The target is a mannitol dehydrogenase C-terminal domain-containing protein from Spirosoma.

Target sequence: MFTTIQEVSTEPTKLRILNTANSLLAYPALLAGYRSVQEAIANDCLNAYLHTSLVIADKSLGDLSADNDLDESIGLAVNHLLSLEVSHPLSVLSRDGASKLPAFVLPVLLDRLEQGKEVSSFAFLLAAYGHYLQAGVDDKGEEYTVDEPALTNHDWAILANGDVVSLLDISAFASAGLRSFPQFVSQYKSYRNQIACYGLTFSLKQTLCAFWEEEPEAHR

Starting minibinder: QDEDRREVLEELAAILIRAFAALFGLDEDDAERIYRRLEDRGYGSMTARELFREIRRLFREEADR

Co-folded model of the target and the binder:
């Protein structure tokens, strides 16, 4: 059902924003015990995490050749999520993270790392994804379905036999060189420990607090 | 387009103010004051990053009270 080039193109930047937004929401929300998009977005901390992560990363989300107004595109992507059906399942957003995260989130994360910018929201996202793959249950002890068609038996063996940083070694992430960024690895491990020891919501609040430190300001 | 952008910024401001007020333990009256101060300053020409920075500044001022 194509009507215009604008509607058909799904510009690379807009696609990246939407899929990054889906991932930013899906894994933390599932671990927090939510199962629908509407439930998740109604949580003020998850909603703030989603919006703030996209706003702070806006330049890294951009496609130099395509997007003239990242702020508008971010708002439209979030409003799209807000307009989904009441019972739209988070499992649709969480499916195939091993393909989606490298395609849509890693470029943003690597761009920020190479510029020396703050990455706590994405370190938290990857920590949530790693916990999601290894735990299989949310903070309330309820199971969720993991549908990861791109993870091989070798990938699962790495996850089963390694520590929390083994996520960085599976085929989806191995070539990204994330281990070469010690500050990222440290933040990632800290979030993995927070999620495991204190739950997703505790770690989410720590991530929100970190946003205040990204842009130092003079005291007034 | 400008009207669409303004609506996006208004929604973003409301979400951020509500969430961070809850995070920092401010009540609804404090959150409403911050929102009104933001409206009085005018934010329609701000980028989303400038909006976030201004909201952060208003929260710091309110917390100092």
């Amino acid at each position: 059902m194509f009507t215009t080039i604008q509607e058909v193109s799904t510009e690379p930047t807009k696609l990246r924003i939407l899929n990054t937004a889906n991932s930013l929401l899906a894994y933390p929300a599932l671990l927090a015990g939510y199962r629908s998009v509407q439930e998740a977005i109604a949580n003020d901390c998850l909603n703030a995490y989603l919006h703030t992560s996209l706003v702070i990363a806006d330049k890294s989300l951009g496609d130099l050749s395509a997007d003239n107004d990242l702020d508008e595109s971010i708002g439209l992507a979030v409003n799209h999520l807000l307009s989904l059906e009441v019972s739209h399942p988070l499992s649709v957003l969480s499916r195939d993270g091993a393909s989606k995260l490298p395609a849509f989130v890693l470029p943003v994360l690597l761009d920020r790392l190479e510029q020396g910018k703050e990455v706590s929201s994405f370190a938290f996202l990857l920590a949530a994804y790693g916990h999601y793959l290894q735990a299989g249950v949310d903070d309330k002890g309820e199971e969720y379905t993991v549908d990861e068609p791109a993870l091989t038996n070798h990938d699962w063996a790495i996850l089963a036999n390694g520590d929390v940083v083994s996520l960085l070694d599976i085929s989806a992430f191995a070539s990204a060189g994330l281990r070469s960024f010690p500050q990222f690895v440290s933040q990632y491990k800290s979030y993995r420990n927070q999620i495991a020891c204190y739950g997703l919501t505790f770690s989410l609040k720590q991530t929100l607090c970190a946003f205040w430190e990204e842009e130092p300001e003079a005291h007034r | 387009q400008d009207e669409d952008r303004r609506e996006v910024l208004e929604e973003l401001a409301a979400i951020l103010i509500r969430a961070f007020a809850a995070l920092f333990g401010l009540d609804e009256d404090d959150a409403e004051r911050i929102y009104r101060r933001l409206e009085d300053r005018g934010y329609g020409s701000m980028t989303a990053r400038e909006l976030f920075r201004e909201i952060r500044r208003l929260f710091r001022e309110e917390a100092d009270r």

Every structure and outcome here comes from computational prediction, not from an assay.

Q: The reference, the best design so far, is the starting binder, which has no reliable docking position. A mutant changes its first helix (L16N), a loop (T47K) and its third helix (F52N). Which way does predicted binding move?

A: Downward, and the mutant cannot be placed reliably either. Losing two hydrophobic side chains may hurt, but there are no contacts to explain the result.

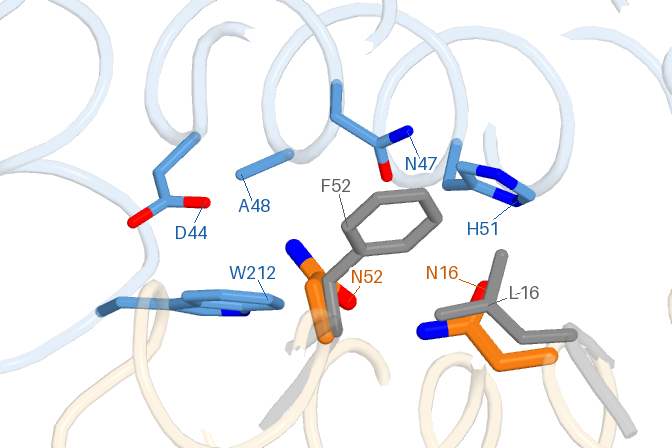
Binder mutations F52N and L16N near target Ala48, His51 and Trp212, with the old binder laid onto the new pose (old side chains gray, new ones orange, target blue). Here and below, any dashes link polar atoms that lie close in one sampled model; the discussion ignores those that don't recur across predictions.

Q: True or false: Q1R, at the N-terminus of the still unplaced binder, weakens predicted binding.

A: False; it barely shifts. The docking remains uncertain, and the reference stands.

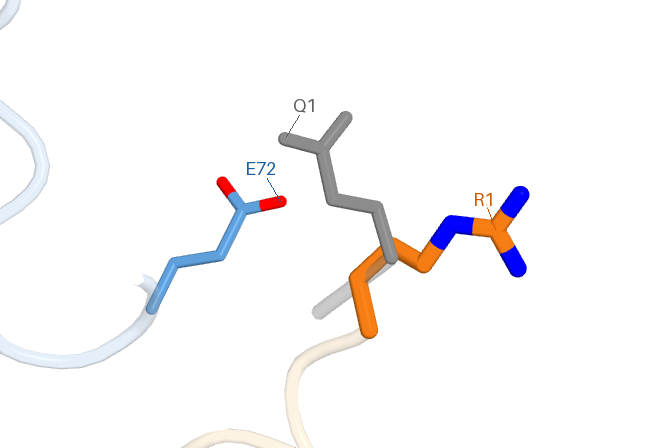
Q1R with target Glu72.

Q: A48M lengthens a third-helix residue with no dependable contacts. Should I worry about binding?

A: No, it is predicted to improve greatly, and this mutant becomes the reference. The binder now docks, with Met48 against target His51, Val55, Asp71 and Ile74 and its backbone hydrogen-bonded to Asp71. The long, flexible, nonpolar side chain probably anchors it in a patch that alanine cannot fill.

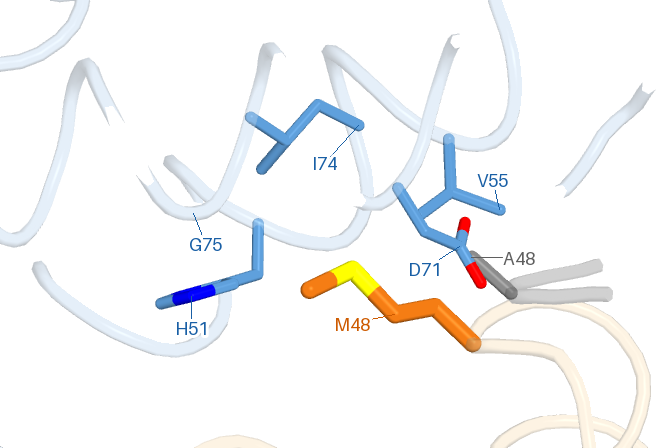
A48M with target His51, Val55, Asp71 and Ile74.

Q: Binder Leu23, in the first helix, rests on target Lys205, Leu208 and Cys209. In the third, Ile55 grazes target Trp212, while Arg60 bonds to that residue's backbone and pairs with Glu215. Would you keep or drop L23Y, I55V and R60A together?

A: Drop them; predicted binding suffers badly and the docking becomes unreliable. Tyrosine may crowd the leucine's site, and alanine cannot form a salt bridge, but no single mutation can be blamed.

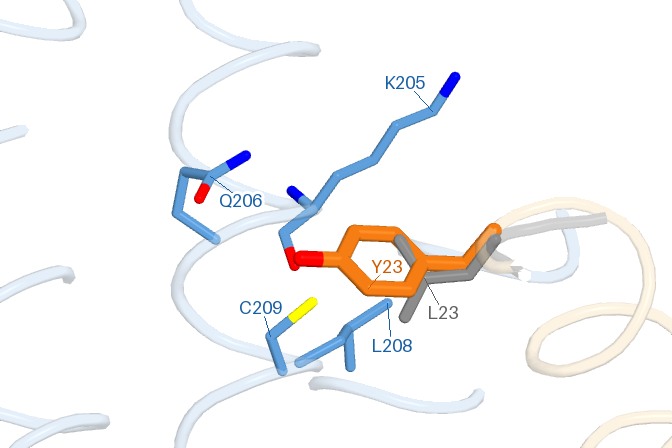
L23Y laid onto the earlier design's pose, with target Lys205, Leu208 and Cys209.

Q: Binder Arg18, in the first helix, pairs with target Asp44. Arg49, in the third, pairs with target Asp58 and both touches and hydrogen-bonds to Val55. Leu23 sits as before. What is expected of R18Y, L23F and R49L?

A: Binding is likely much impaired, with no trustworthy pose. Two positive charges facing acidic residues are gone, and position 23 again carries a ring; any of these could contribute.

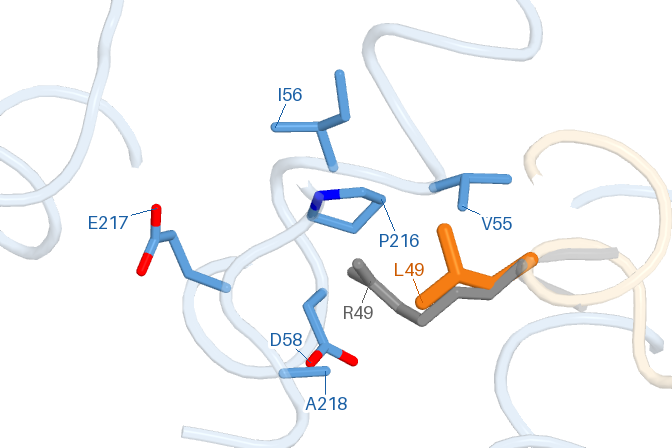
R49L laid onto the earlier design's pose, with target Val55, Ile56 and Asp58.

Q: M48Y and R49H alter the methionine against target His51, Val55, Asp71 and Ile74, and the arginine paired with Asp58. In which direction does modelled binding go?

A: Sharply downward. Tyr48 retains only target Val55 and Asp71, without the backbone hydrogen bond, and His49 merely rests on Val55. Binder Ile15 also leaves target Asp44. Rigid rings may fit poorly where flexible chains lay, though neither is tested alone.

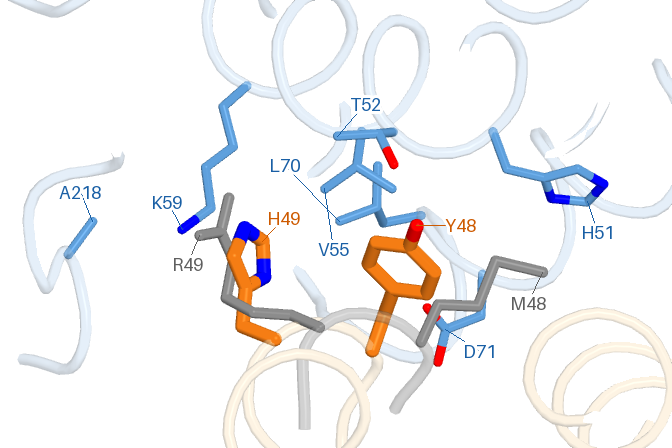
M48Y and R49H with target His51, Val55 and Asp71.

Q: Binder Phe20, in the first helix, lies against target Leu208 and Trp212. True or false: F20H makes a weaker predicted binder.

A: True, far weaker, and the binder no longer docks convincingly. Histidine is smaller and more polar, so it probably covers this hydrophobic surface poorly.

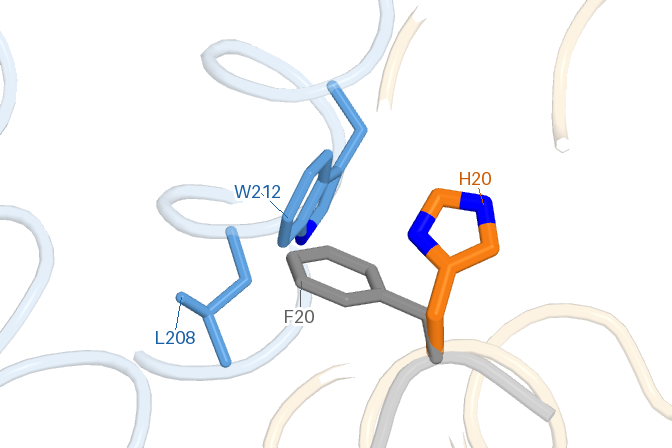
F20H with target Leu208 and Trp212.

Q: In the binder's first helix, Leu12 touches target His51, Ile15 touches Asp44 and Asn47, and Ala22 has no lasting partner. Could L12F, I15V and A22E wreck binding?

A: They are predicted to enhance it, and all three enter the reference. Phe12 reaches target His51 and Val55, Val15 sits on Asn47 and Ala48, and Glu22 forms a salt bridge with Lys205. Binder Val8 and Arg5 also gain partners, while Met48 loses target His51 and Arg49 its salt bridge to Asp58. Closer packing and the new charge pair are plausible causes, but the credit is shared.

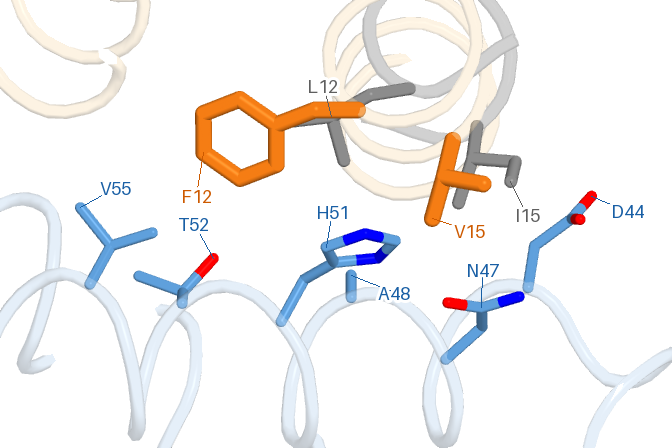
I15V and L12F with target Asn47, Ala48, His51 and Val55.

Q: Binder Val8, in the first helix, sits on target Gly75. Arg49 touches target Val55 and Asp58 and bonds to the Ile56 backbone. Keep or drop V8E with R49Q?

A: Drop the pair; computed binding falls steeply. Glu8 only brushes the target near Asp71 and Glu72, where its negative charge may be repelled. Gln49 still touches target Val55 and Asp58 and bonds to the Val55 backbone, but lacks arginine's positive charge.

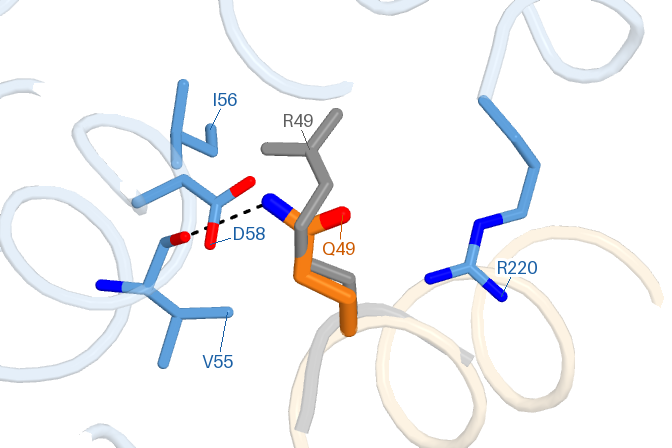
R49Q with target Val55, Ile56 and Asp58.

Q: Binder Glu11, in the first helix, skims target Asn47, Asn79 and Leu82, and Arg56, in the third, leans on Trp212. How should E11H with R56K compare with the reference?

A: Binding is likely improved, and both carry forward. His11 hydrogen-bonds to target Asn47 and rests on Leu82. Lys56 bonds to the backbone of target Trp212 and Glu215 and lies against Trp212 and Glu217. Binder Arg49, Phe52 and Arg53 also gain contacts on this acidic tail. Either mutation, or both, may be responsible.

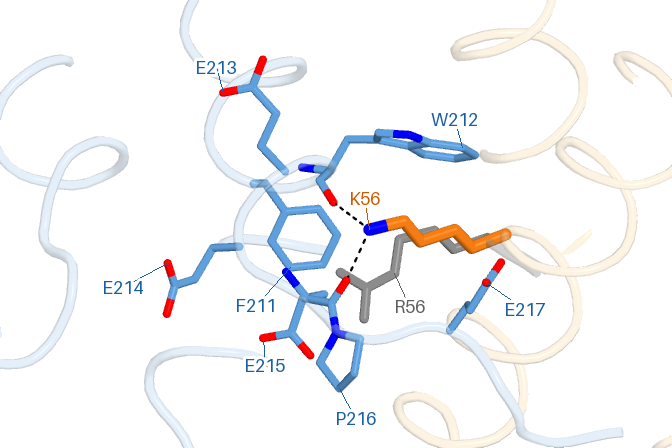
R56K with target Trp212, Glu215 and Glu217.

Q: In the third helix, binder Arg53 pairs with target Glu215, lies along Pro216, Glu217 and Ala218, and shares a backbone hydrogen bond with Ala218. Ile55 now has no consistent partner. Which way do R53Q and I55L move predicted binding?

A: Downward. Gln53 has no stable hold, Leu55 only grazes target Trp212, and binder Arg49 and Lys56 lose their bonds to Glu215. A looser grip on the tail is a possible cause.

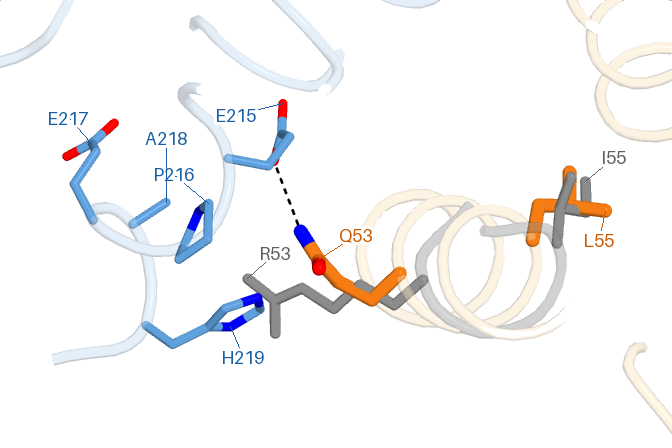
R53Q and I55L with target Glu215 through His219.

Q: True or false: I55L alone, at a position without regular target contact, weakens predicted binding.

A: True, and by a large margin. Leu55 just brushes target Trp212, while binder His11 loses its bond to Asn47 and Arg49 its bridge to Glu215. Local contacts do not explain this; the differently branched side chain may disturb the binder's own packing.

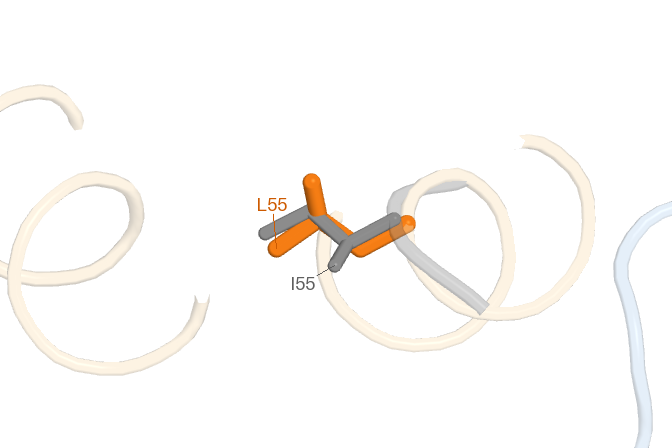
I55L, with no target residue close enough to draw.

Q: Is R53Q alone, replacing the arginine along the target's tail, cause for concern?

A: Yes, binding is predicted to worsen. Gln53 hydrogen-bonds to target Glu214 and touches Pro216, but the salt bridge is gone, and binder Phe52 slips off target Trp212. This acidic stretch appears to prefer a long, positive side chain.

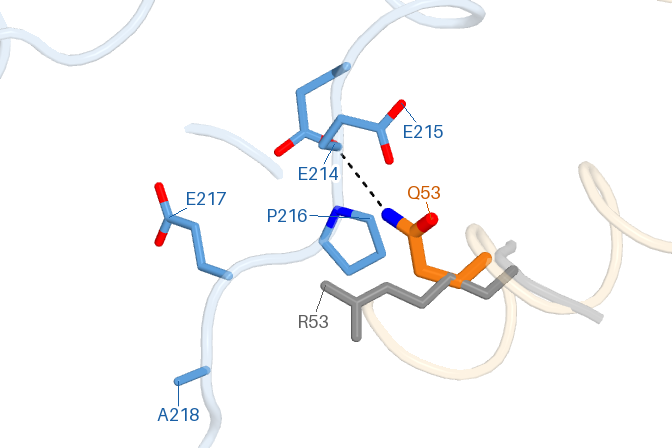
R53Q with target Glu214, Glu215 and Pro216.

Q: Binder Ala13, in the first helix, makes no regular target contact. Would you keep A13S combined with R53Q, at the arginine paired with target Glu215?

A: Drop it; modelled binding suffers. Ser13 finds no partner and Gln53 hardly reaches target Pro216. The outcome resembles R53Q alone, so serine offers no evident rescue.

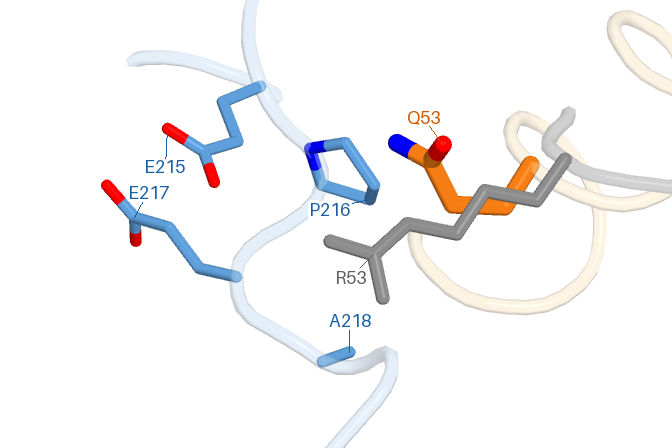
R53Q with target Glu215 through Ala218.

Q: Binder Ala19, in the first helix, rests on target Asp44, while Glu39, in the second, and Ile55 lack steady partners. What is the expected result of A19G, E39A and I55L?

A: Binding is likely severely impaired. The pose shifts, and binder Glu22 loses target Lys205. Gly19 skims target Asp44, Cys45 and Ala48, Leu55 grazes Trp212, and Ala39 stays out of contact. Glycine may loosen the helix, but I55L alone already causes a large drop.

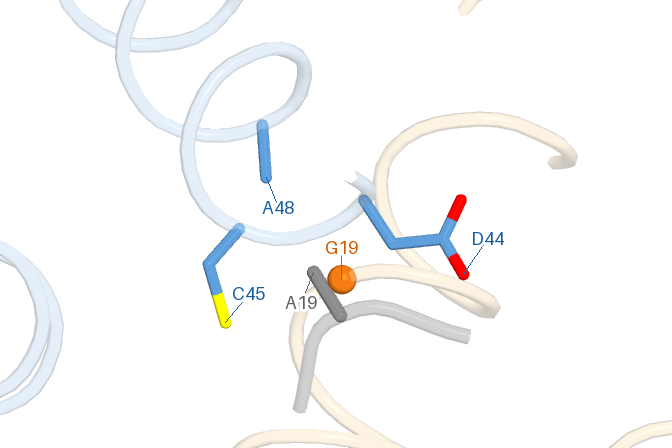
A19G with target Asp44, Cys45 and Ala48.

Q: With binder Ala19 on target Asp44, and Met48 on Val55, Asp71 and Ile74, where do A19G and M48Q take predicted binding?

A: Far downward. Gln48 hydrogen-bonds to target Asp71 and keeps Val55 but loses Ile74. Gly19 makes only glancing contact, and binder His11 leaves target Asn47 and Leu82. Lost nonpolar packing, a floppier helix, or both could account for it.

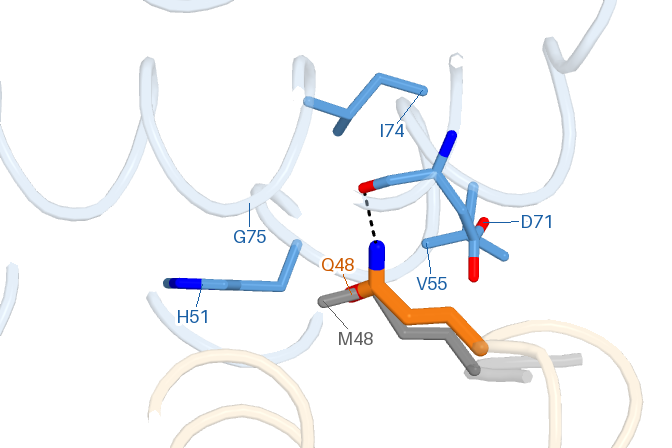
M48Q with target Val55, Asp71 and Ile74.

Q: Binder Val8 sits on target Gly75, and Ile55 has no settled contact. True or false: V8L with I55L weakens computed binding.

A: True. Leu8 still covers target Gly75 and Leu55 brushes Trp212, but the bonds from binder His11 to Asn47 and Arg49 to Glu215 disappear, as with I55L alone. The drop is milder than for that single mutation, so V8L is not shown to be harmful.

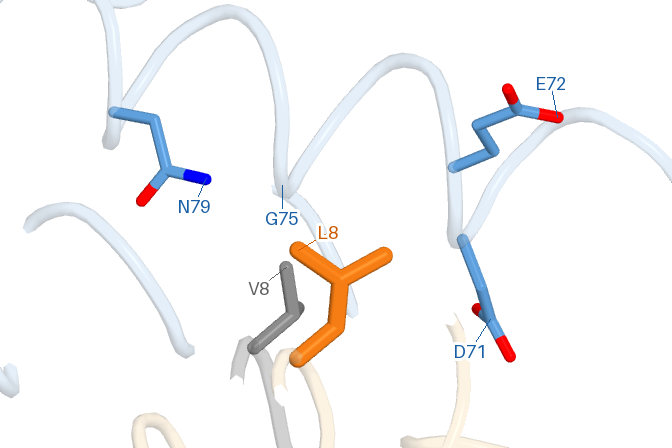
V8L with target Asp71, Gly75 and Asn79.

The best design carries E11H, L12F, I15V, A22E, A48M and R56K. Its modelled interface is confident, and it is predicted to bind far better than the start.

Final sequence: QDEDRREVLEHFAAVLIRAFAELFGLDEDDAERIYRRLEDRGYGSMTMRELFREIKRLFREEADR

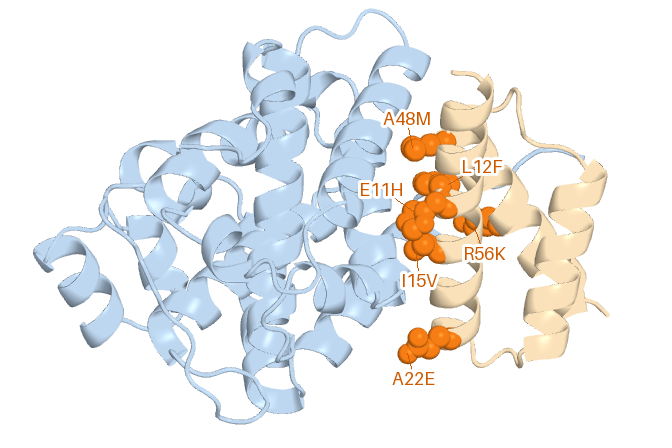
The final complex, with the target pale blue, the binder pale orange and side chains that differ from the start as orange spheres.

The predictions favor an interface carried by the binder's first and third helices. The clearest requirements are flexible, nonpolar Met48 against target Val55 and Ile74, hydrophobic Phe20 against Leu208 and Trp212, and positive Arg53 along the acidic tail. Binder Leu23, Phe24, Phe52 and Phe59 complete the nonpolar cover around target Leu208 and Trp212.

With evidence only from combined mutations, they also favor positive binder residues at 18, facing target Asp44, and at 49, 56 and 60, facing Glu215 and Glu217, along with Glu22 opposite Lys205. Along the first helix, the preferred set is nonpolar Val8, hydrogen-bonding His11, aromatic Phe12 and compact Val15 and Ala19.

The predictions argue against histidine at binder position 20, glutamine at 53 and leucine at 55, even though Ile55 has no steady target contact. Less certainly, they advise avoiding an acid at 8, glycine at 19, rings at 23, tyrosine or glutamine at 48, and loss of the charge at 49.